The surface of the target that the binder covers is built mainly from helices, with a strand and several loops at its edges. Nonpolar and aromatic side chains occupy much of it, with charged and polar groups among and around them. The target is a recombinase family protein from Erysipelotrichales, and the sequence used may be one domain of it. Proteins of this family cut and rejoin DNA. The binder is a 78-residue minibinder that meets this surface with two helices. Every structure and every binding outcome described here was computed, and none was measured.

Target sequence: MQKKKAWIYARVSERTQRNLIFYQKDLLCSLAEHMNLEVCGFVHEITKGNTLNTKGIRDILVHVRRKDFDVLLIYDWTRLVIYRDLFMEFKMFCDQHHVSILTIQDIETRFLG

Starting binder sequence: SSPRAKALAKLKKKEKKIREKYMKIRAKKAAVEEAGGEGAEEEIEVLDRIEMRILRPLAEVQKAFFSVLSVPLQALFQ

Structure prediction before any mutation:
């Protein structure tokens, strides 16, 4: 069976929060390794998270439309956008292209209870 | 409970303690950023260093969590 393919997305609101980018990447790469996922790419941004119309999200969406990966790894849903309705819109588009979104919080919730 | 469940519970308890420290620093940093003013940049630099010292052990606990769950995690995607 082929390894599932993953992309990682990390976002912070201010340049002074760059340590959180490295933290997110480090942790999500470790998660991908333990899940035996092939990491195909990594996108990071310094944006407010108030819109889906950013360069980083557009880059991810190119790969979603191409269906060239299986799972998007993010720390939690607010790392994509800060508004739940925008996150659900993005998630619905990913689902339509057979791309799952997986977060650290999902893992903790699923396996602790 | 199983040995795995005990290990996860210990890691979660440790994560919670470290995350409480992290959230205090994050809140202080956010307050300084919003208020701005004289000395804010120096205060942010200090808080950045403290934040990094907290984030490292936090990440190690979370990675240990993944190690304990390695077999179940791989089963999610076959």
């Amino acid at each position: 069976m082929q390894k599932k393919k993953a992309w990682i997305y990390a976002r912070v609101s201010e340049r002074t929060q760059r340590n959180l980018i490295f933290y997110q990447k480090d942790l999500l790469c470790s998660l991908a390794e333990h899940m035996n996922l092939e990491v195909c790419g990594f996108v990071h941004e310094i944006t407010k998270g108030n819109t889906l119309n950013t360069k980083g999200i557009r880059d991810i969406l190119v790969h979603v439309r191409r269906k060239d990966f299986d799972v998007l790894l993010i720390y939690d849903w607010t790392r994509l956008v800060i508004y739940r309705d925008l996150f659900m819109e993005f998630k619905m588009f990913c689902d339509q292209h057979h791309v799952s979104i997986l977060t650290i919080q999902d893992i903790e919730t699923r396996f602790l209870g | 409970s199983s040995p795995r469940a005990k290990a996860l519970a210990k890691l979660k308890k440790k994560e919670k303690k470290i995350r409480e420290k992290y959230m205090k620093i994050r809140a202080k940093k956010a307050a300084v950023e919003e208020a701005g003013g004289e000395g804010a940049e120096e205060e942010i630099e200090v808080l950045d260093r403290i934040e990094m010292r907290i984030l490292r052990p936090l990440a190690e606990v979370q990675k240990a969590f993944f190690s304990v769950l390695s077999v179940p995690l791989q089963a999610l995607f076959q």

In the starting model, helix 2 of the binder supplied most of the nonpolar contact. Its Leu55, Leu58 and Ala59 lay near target Tyr23, and Phe66 and Leu73 reached a greasy region that included target Leu31. Toward the end of the helix, Leu76 and Phe77 met target Met35. Helix 1 of the binder added more scattered contacts, among them Lys12 with target Glu108, Arg19 with target Tyr75 and Tyr22 with target Leu20. This starting binder was the first working design.

Trial 1 combined the substitutions Phe65Leu, Leu73Gln and Leu76Asn, all on helix 2. Phe65 had touched target Glu108 and Leu112, Leu73 had sat among target Leu31, Met35, Ile107 and Phe111, and Leu76 had rested on target Met35 and Arg110. Of the two, the working design and the triple variant, the better predicted binder was the working design, by a large margin, and it was kept. The variant could not be placed reliably on the target, so its new contacts are unknown. Polar side chains at 73 and 76 probably suited the nonpolar surroundings poorly, although the three effects cannot be separated.

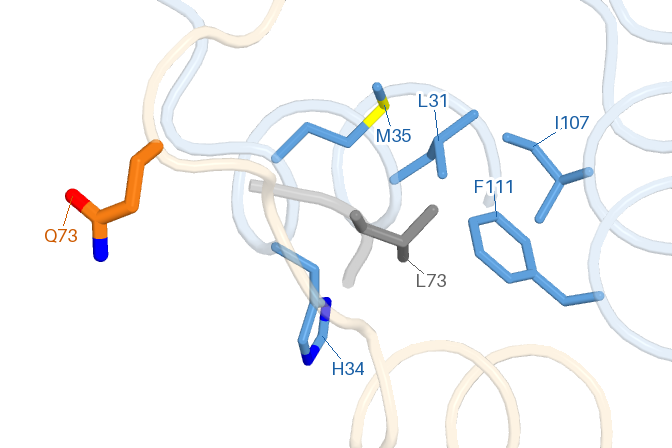
Close-up of Leu73Gln laid onto the earlier design's pose, with the old side chain in gray, the new one in orange and target residues Leu31, His34, Met35, Ile107 and Phe111 in blue. Throughout, dashed lines are the polar contacts of just the one model drawn; a bond that most other predictions lack is treated as absent in the text.

Trial 2 made the substitutions Leu58Val, Leu76Ala and Phe77Leu. In the working design, Leu58 lay against target Tyr23, Leu76 against target Met35 and Arg110, and Phe77 against target Lys4, Met35 and Val71. The variant, set against the working design, was predicted to be a far weaker binder, and the working design stood. Val58 kept its contact with Tyr23, and Leu77 met target Met35 and Leu37, but Ala76 only grazed target Arg110 and Phe111. Contacts made by binder Lys12, Arg19 and Gln62 were also lost. The small alanine probably left the surface near position 76 less well covered, but its share of the result is unknown.

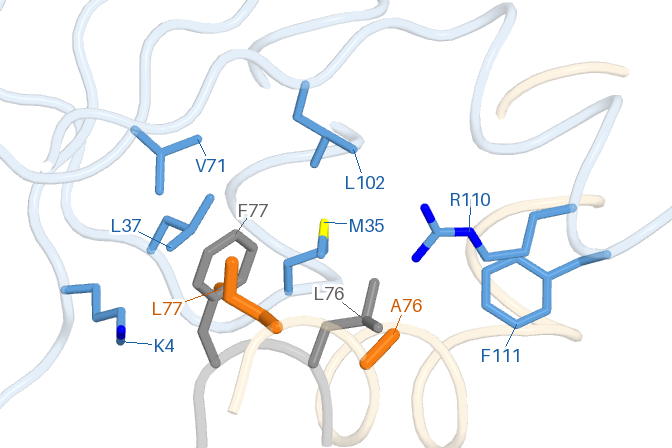
Close-up of Phe77Leu and Leu76Ala with target residues Lys4, Met35, Leu37, Val71, Leu102, Arg110 and Phe111.

Trial 3 joined Lys12Arg on helix 1 with Leu55Asp and Leu76Ala on helix 2. Lys12 had formed a salt bridge with target Glu108 and touched target Leu112, Leu55 had lain on target Leu20 and Tyr23, and Leu76 had covered target Met35 and Arg110. Consider this combination: relative to the working design, its predicted affinity for the target was greatly lowered. The working design was unchanged. No trustworthy pose emerged from which to read new contacts. A negative charge at 55, facing a leucine and a tyrosine, is a likely contributor.

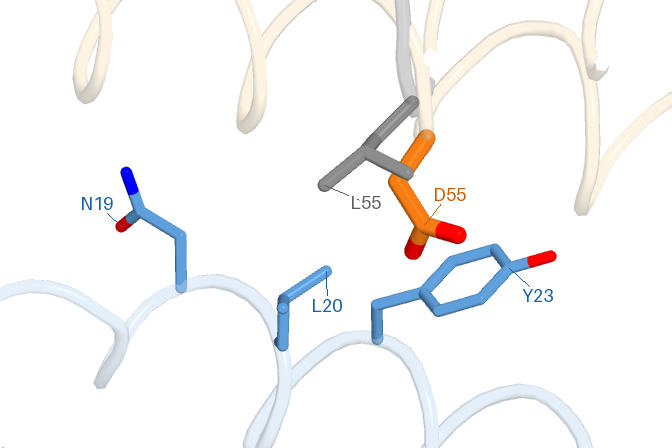
Close-up of Leu55Asp laid onto the earlier design's pose, with target residues Asn19, Leu20 and Tyr23.

Trial 4 paired Ala30Lys with Phe77Met. Ala30, on helix 1, had no steady contact with the target, while Phe77, near the end of helix 2, touched target Lys4, Met35 and Val71. Scoring of the pair against the target placed it above the working design as a predicted binder. Both substitutions were carried forward. Lys30 still had no steady contact, and Met77 lay on target Met35 and Leu37. Binder Lys12 lost its contacts with target Glu108 and Leu112, and binder Phe65 lost its contact with Glu108. Methionine kept position 77 nonpolar, but the contacts do not explain the improvement.

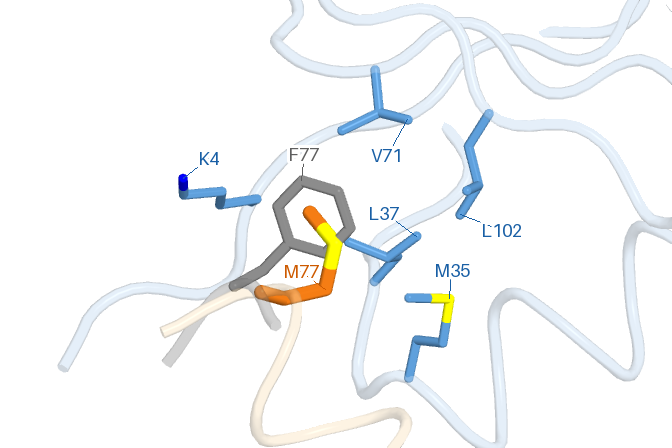
Close-up of Phe77Met with target residues Lys4, Met35, Leu37, Val71 and Leu102.

Trial 5 introduced Glu51Asp and Leu55Asn, one helical turn apart on helix 2. Glu51 had hydrogen-bonded to target Asn19, and Leu55 had touched target Asn19, Leu20 and Tyr23. Of the two, the working design and this double variant, the better predicted binder was the working design, and the gap was large. It remained in place. The variant's position on the target was too uncertain to describe contacts. Asparagine at 55 probably gave up nonpolar contact with Leu20 and Tyr23, though Glu51Asp may have contributed too.

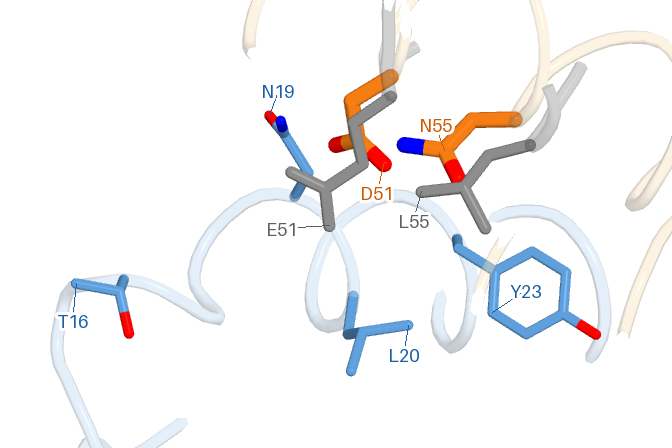
Close-up of Leu55Asn and Glu51Asp laid onto the earlier design's pose, with target residues Thr16, Asn19, Leu20 and Tyr23.

Trial 6 brought together Lys12Arg, Arg19Tyr and Glu51Asp. Lys12 was by then only grazing target Leu112, Arg19 hydrogen-bonded to target Tyr75, and Glu51 hydrogen-bonded to target Asn19. The variant, set against the working design, was predicted to be a much weaker binder, and it was set aside. Arg12 did form a salt bridge with target Glu108, but Tyr19 had no steady contact and Asp51 merely brushed target Thr16 and Asn19. Aspartate is shorter than glutamate, which may explain the weaker contact at 51. The loss cannot be assigned to one substitution.

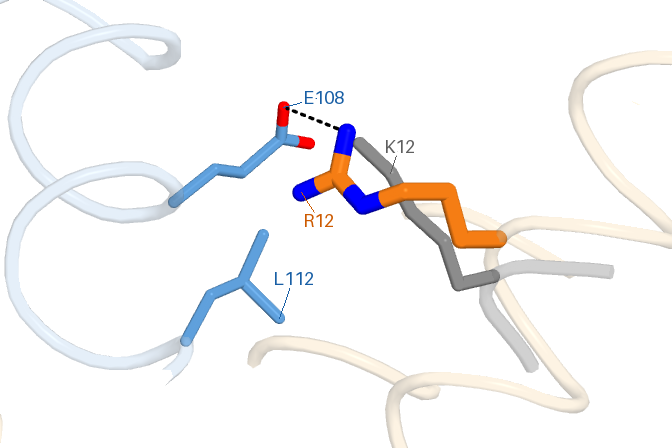
Close-up of Lys12Arg with target residues Glu108 and Leu112.

Trial 7 placed Tyr22Ile on helix 1 and Phe66Leu on helix 2. Tyr22 had lain against target Leu20, and Phe66 had filled a region bounded by target Leu27, Ser30, Leu31, His34 and Ile104. Consider the pair: relative to the working design, its predicted affinity was lowered by a large amount. The working design was retained. Ile22 lost steady contact, while Leu66 kept Ser30 and Leu31 and reached target Ile107. New salt bridges from binder Lys30 to target Glu14 and from binder Asp48 to target Arg18 did not offset the decline. Leucine is smaller than phenylalanine and probably filled the site less completely.

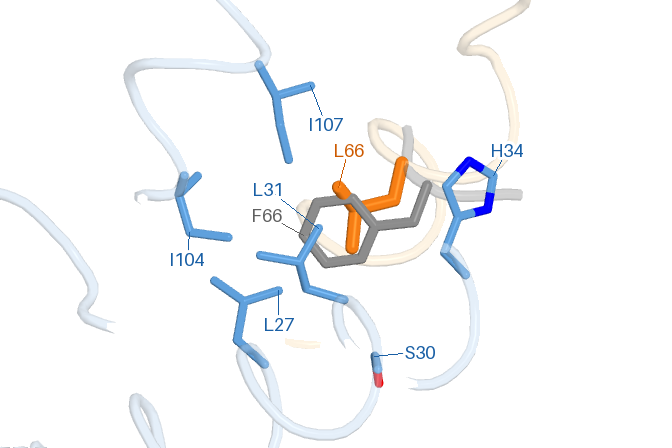
Close-up of Phe66Leu with target residues Leu27, Ser30, Leu31, His34, Ile104 and Ile107.

Trial 8 made Met52Gln, Phe65Asp and Gln74Val along helix 2. Met52 had touched target Asn19, and Phe65 had touched target Leu112. The side chain of Gln74 had hydrogen-bonded to the backbone of target His34 and lain on target Met35. Scoring of this combination placed it far below the working design as a predicted binder, so nothing changed. Its pose was not dependable enough to yield contacts. Aspartate at 65 put a charge where an aromatic ring had met a leucine, a plausible but unisolated cause.

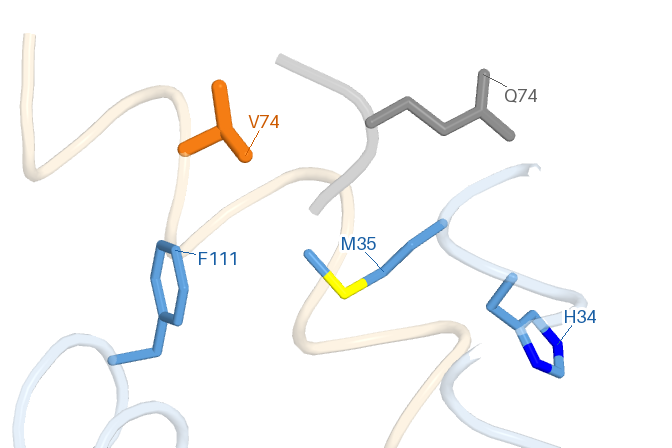
Close-up of Gln74Val laid onto the earlier design's pose, with target residues His34, Met35 and Phe111.

Trial 9 comprised Arg26Trp, Lys63Arg and Leu73Glu. Arg26 had skimmed target Thr16 and Gln17. Lys63 had formed a salt bridge with target Asp26 and touched target Ser30, and Leu73 had been surrounded by target Leu31, Met35, Ile107 and Phe111. Of the two, the working design and the triple variant, the working design was the better predicted binder by a wide margin. It stayed unchanged. Trp26 gained contacts and hydrogen bonds at Thr16, and Arg63 kept the salt bridge, but Glu73 had no steady contact. Binder Gln62 also lost its hydrogen bonds to target Tyr23 and Tyr75. A charged glutamate was probably a poor match for the nonpolar region around 73.

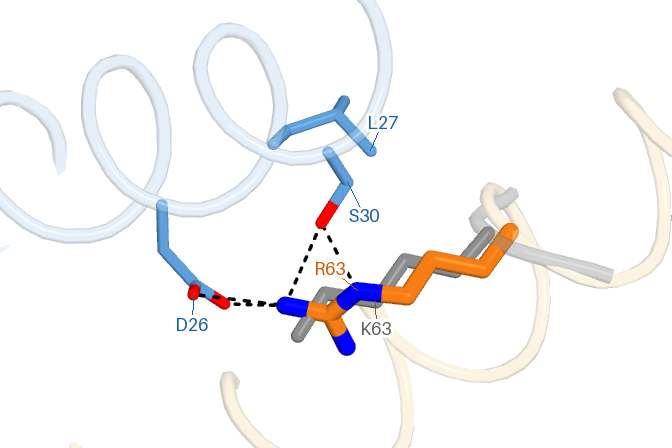
Close-up of Lys63Arg with target residues Asp26, Leu27 and Ser30.

Trial 10 set Arg19His and Glu33Phe on helix 1 beside Gln74Trp on helix 2. Arg19 had hydrogen-bonded to target Tyr75, Glu33 had touched target Thr16, and Gln74 had met target His34 and Met35. The variant, set against the working design, was predicted to bind far more weakly and was not adopted. His19 had no steady contact, Phe33 still lay on Thr16, and Trp74 only skimmed Met35. Binder Leu76 also lost its contact with Met35. The bulk of tryptophan may have fitted poorly at 74, although the trial did not isolate it.

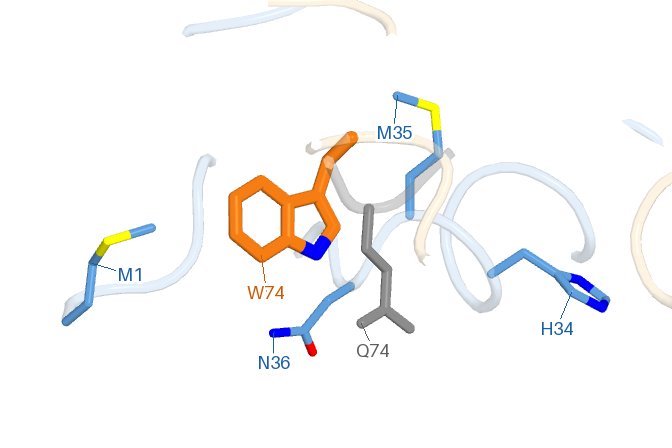
Close-up of Gln74Trp with target residues Met1, His34, Met35 and Asn36.

Trial 11 applied Ile44Leu, Phe65Met and Gln74Lys. Ile44 had no steady target contact, Phe65 lay on target Leu112, and Gln74 hydrogen-bonded to the backbone of target His34 while touching target Met35. Consider the three together: relative to the working design, their predicted affinity was raised. All three entered the working design. Leu44 remained without steady contact, and Met65 touched Leu112 only lightly. Lys74 gave up the hydrogen bond but lay against His34 and Met35. Its long, flexible side chain may have suited that surface, yet the contacts do not fully account for the gain.

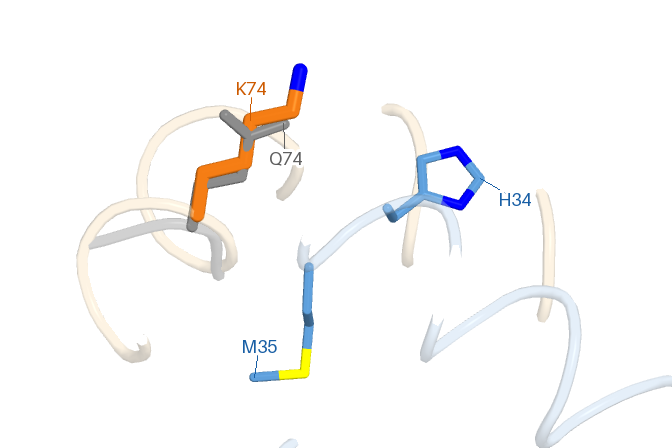
Close-up of Gln74Lys with target residues His34 and Met35.

Trial 12 tested Lys12Arg, Asp48Ser and Ala59Leu. Lys12 now had a salt bridge with target Glu108, the backbone of Asp48 hydrogen-bonded to target Asn19, and Ala59 touched target Tyr23. Scoring of the combination placed it well below the working design in predicted binding, and the working design was kept. The model could not settle the variant on the surface. Leucine is larger than alanine and may have crowded Tyr23, but the other two substitutions prevent a firm assignment.

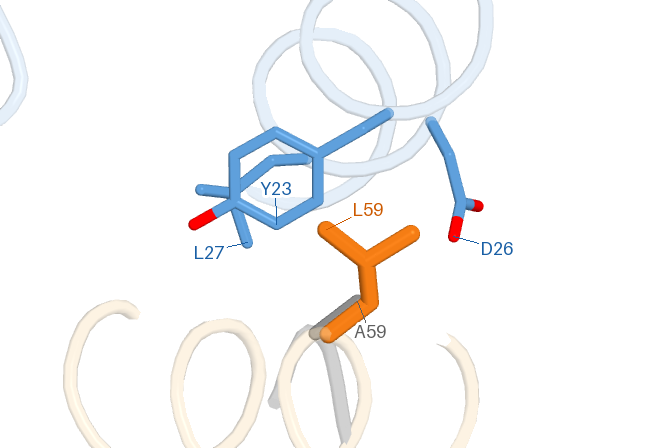
Close-up of Ala59Leu laid onto the earlier design's pose, with target residues Tyr23, Asp26 and Leu27.

Trial 13 combined Arg19Met, Gln62Glu and Lys63Phe. Arg19 had hydrogen-bonded to target Tyr75. Gln62 had hydrogen-bonded to target Tyr23 and Tyr75 and touched target Leu27, while Lys63 had formed a salt bridge with target Asp26 and lain on target Ser30. Of the two, the working design and this variant, the better predicted binder was again the working design, by a large margin. It was not altered. No reliable contacts could be read for the variant. Phenylalanine at 63 could offer Asp26 neither a charge nor a side-chain hydrogen bond, which may have contributed.

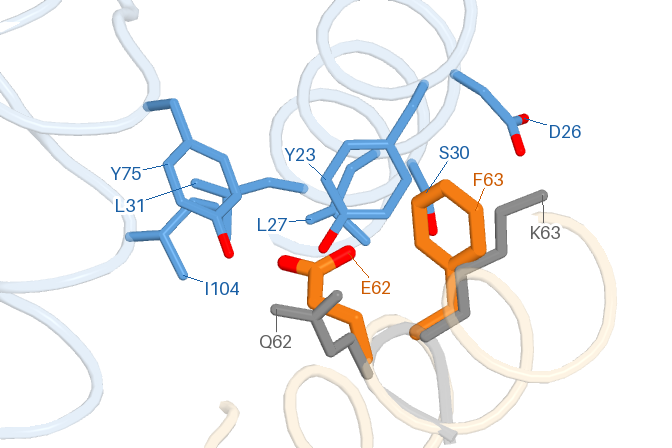
Close-up of Gln62Glu and Lys63Phe laid onto the earlier design's pose, with target residues Tyr23, Asp26, Leu27, Ser30, Leu31, Tyr75 and Ile104.

Trial 14 joined Lys12Arg and Glu33Asp on helix 1 with Pro72Glu on helix 2. Lys12 had a salt bridge with target Glu108, Glu33 hydrogen-bonded to and touched target Thr16, and Pro72 lay on target Phe111. The variant, set against the working design, was predicted to be a stronger binder. Its three substitutions were carried forward. Arg12 lay on target Leu112 without the salt bridge, Asp33 sat near target Glu14, which has the same charge, and Glu72 still touched Phe111. These contacts do not explain the gain, and no single substitution can be credited.

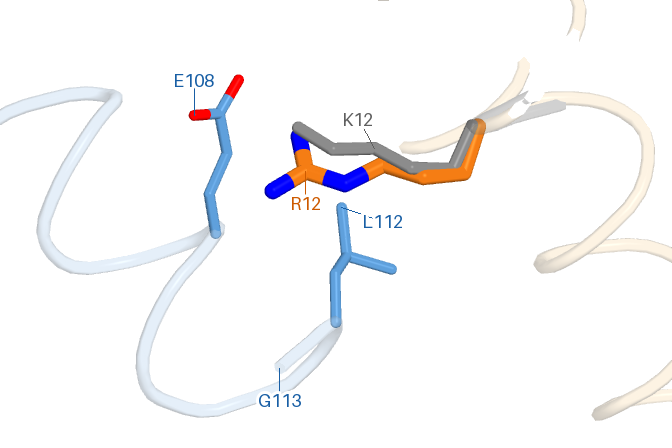
Close-up of Lys12Arg with target residues Glu108, Leu112 and Gly113.

Trial 15 made Tyr22Phe, Arg26Asn and Lys63Gln. Tyr22 had lain on target Leu20, Arg26 had sat near the like-charged target Arg79, and Lys63 had paired with target Asp26 and touched target Ser30. Consider this set: relative to the working design, its predicted affinity was neither clearly raised nor lowered. The working design was left as it was. Phe22 kept the contact with Leu20, Asn26 only grazed target Gln17, and Gln63 hydrogen-bonded to Asp26 while still touching Ser30. Retaining an aromatic ring at 22 and a polar group at 63 may have helped preserve the predicted binding.

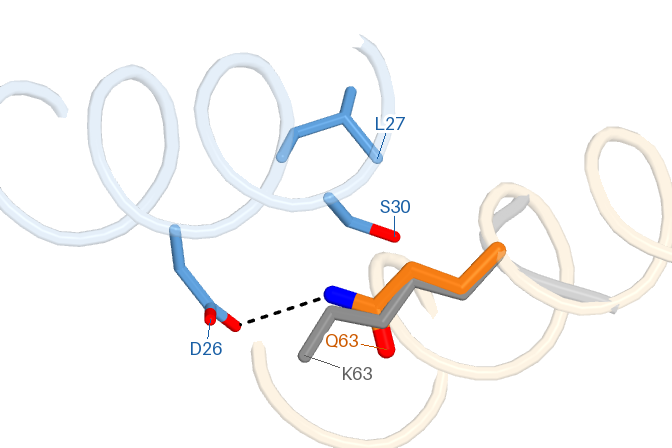
Close-up of Lys63Gln with target residues Asp26, Leu27 and Ser30.

Trial 16 introduced Arg19His, Asp33Phe and Leu55Phe. Arg19 had hydrogen-bonded to target Tyr75, Asp33 had stood near target Glu14, and Leu55 had touched target Asn19, Leu20 and Tyr23. Scoring of the variant placed it about level with the working design as a predicted binder, and no substitution was carried forward. His19 made only light contact with target Tyr75 and Glu108, and Phe33 moved onto target Lys48 and Ile82. Phe55 lay on target Leu20, Tyr23, Gln24 and Tyr75. Elsewhere, binder Tyr22 exchanged its contact with Leu20 for a hydrogen bond to target Arg79. The nonpolar character of Phe55 probably let it remain compatible with Leu20 and Tyr23.

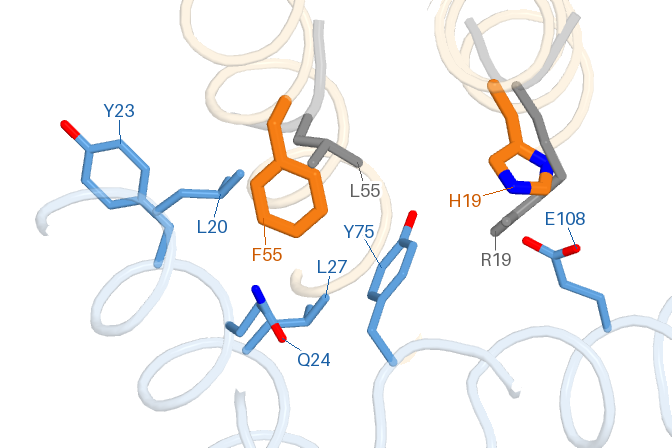
Close-up of Leu55Phe and Arg19His, with the old binder laid onto the new pose and target residues Leu20, Tyr23, Gln24, Leu27, Tyr75 and Glu108.

Trial 17 changed Leu73Met and Leu76Lys, both on helix 2. Leu73 had touched target Leu31, His34, Met35 and Ile107, while Leu76 had lain on target Met35, Arg110 and Phe111. Of the two, the working design and the double variant, the better predicted binder was the working design, by a large margin, and it was retained. Met73 kept most of its surroundings, exchanging Leu31 for target Phe111. Lys76 contacted Arg110 but lost Met35 and Phe111. Placing one positive charge beside another was probably unfavorable, though Leu73Met may also have mattered.

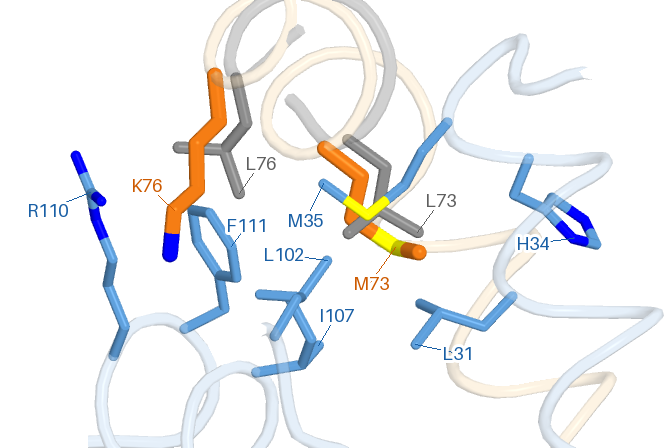
Close-up of Leu73Met and Leu76Lys with target residues Leu31, His34, Met35, Leu102, Ile107, Arg110 and Phe111.

Trial 18 combined Glu15Asp and Arg26Glu on helix 1 with Phe66Pro on helix 2. Glu15 and Arg26 had each sat near a like-charged target residue, Glu108 and Arg79 respectively. Phe66 had touched target Leu27, Ser30, Leu31, His34 and Ile104. The variant, set against the working design, was predicted to be a far weaker binder, and the working design stood. The whole binder shifted on the target. Glu26 gained a hydrogen bond to target Thr16, but Pro66 only skimmed His34, and Asp15 had no steady contact. Proline tends to disrupt helices and lacks the phenylalanine ring, so it probably contributed to the loss.

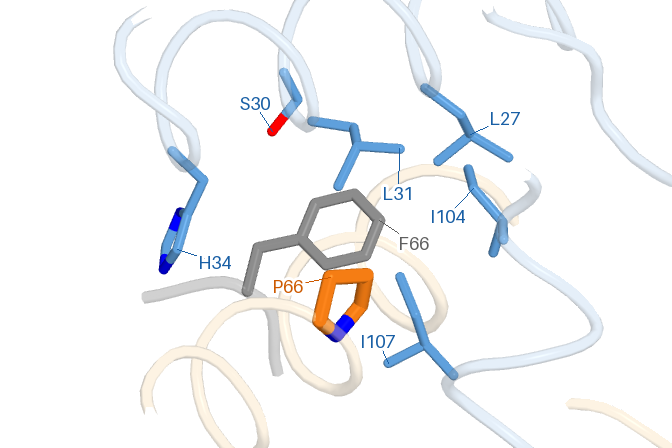
Close-up of Phe66Pro with target residues Leu27, Ser30, Leu31, His34, Ile104 and Ile107.

Trial 19 paired Tyr22His with Asp48Ser. Tyr22 had lain on target Leu20, and the backbone of Asp48 had hydrogen-bonded to target Asn19. Consider the pair: relative to the working design, its predicted affinity was essentially unchanged, and the working design was kept. His22 touched Leu20 only lightly, while Ser48 preserved the hydrogen bond to Asn19. Because that bond came from the binder's backbone, it did not depend directly on the aspartate side chain.

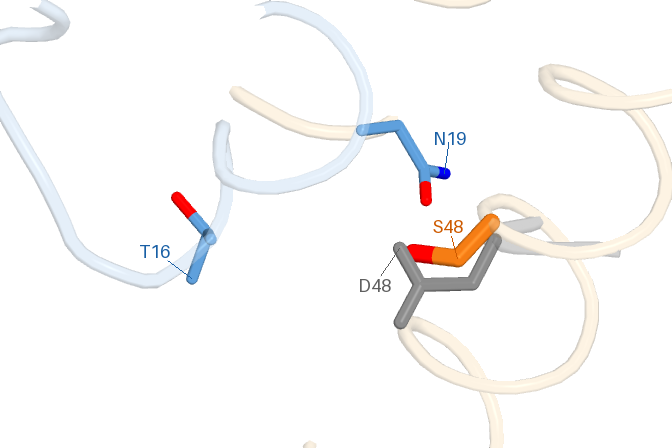
Close-up of Asp48Ser with target residues Thr16 and Asn19.

The best design overall was therefore the one reached in trial 14, predicted to bind far better than the starting binder. It carried Lys12Arg, Ala30Lys, Glu33Asp, Ile44Leu, Phe65Met, Pro72Glu, Gln74Lys and Phe77Met. Its modelled interface was confident.

Best design sequence: SSPRAKALAKLRKKEKKIREKYMKIRAKKKAVDEAGGEGAEEELEVLDRIEMRILRPLAEVQKAMFSVLSVELKALMQ

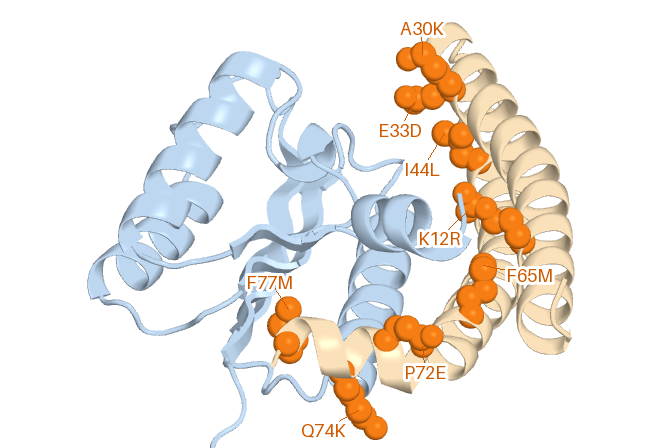
The whole final complex, with the target in pale blue, the binder in pale orange and the side chains that differ from the start shown as orange spheres.

Taken together, the predictions favored a binder whose second helix presented a nonpolar stripe to the target. Position 55 called for a nonpolar side chain against target Leu20 and Tyr23: leucine served, phenylalanine was tolerated in a combination, and the combinations with aspartate or asparagine fell far behind. At 66, the predictions favored keeping phenylalanine among target Leu27, Leu31 and Ile104, since neither leucine nor proline appeared in a successful combination. Leucine was also the safest choice at 73 and 76. Polar, charged or smaller replacements there accompanied large losses, as did Leu73Met, but always alongside other substitutions.

The edges of the interface allowed more variety. Methionine at 77 and lysine at 74 belonged to improved designs, as did methionine at 65 and glutamate at 72, although none was tested alone. At 63, a side chain able to hydrogen-bond or pair with target Asp26 was favored; lysine and glutamine were both compatible with strong predicted binding. Keeping Gln62, with its hydrogen bonds to target Tyr23 and Tyr75, and Glu51, with its bond to target Asn19, was the cautious choice.

Helix 1 was more forgiving. Position 22 accepted tyrosine, phenylalanine or histidine in level or better designs, whereas isoleucine appeared only in a much weaker one. Arginine at 12 occurred in both failed and improved combinations, so its value depended on context or on its companions. The main things to avoid were charges within the nonpolar stripe, proline in its middle and loss of the large side chains that cover it. Because most substitutions were tested in groups, these remain preferences suggested by the predictions, not established rules for each residue.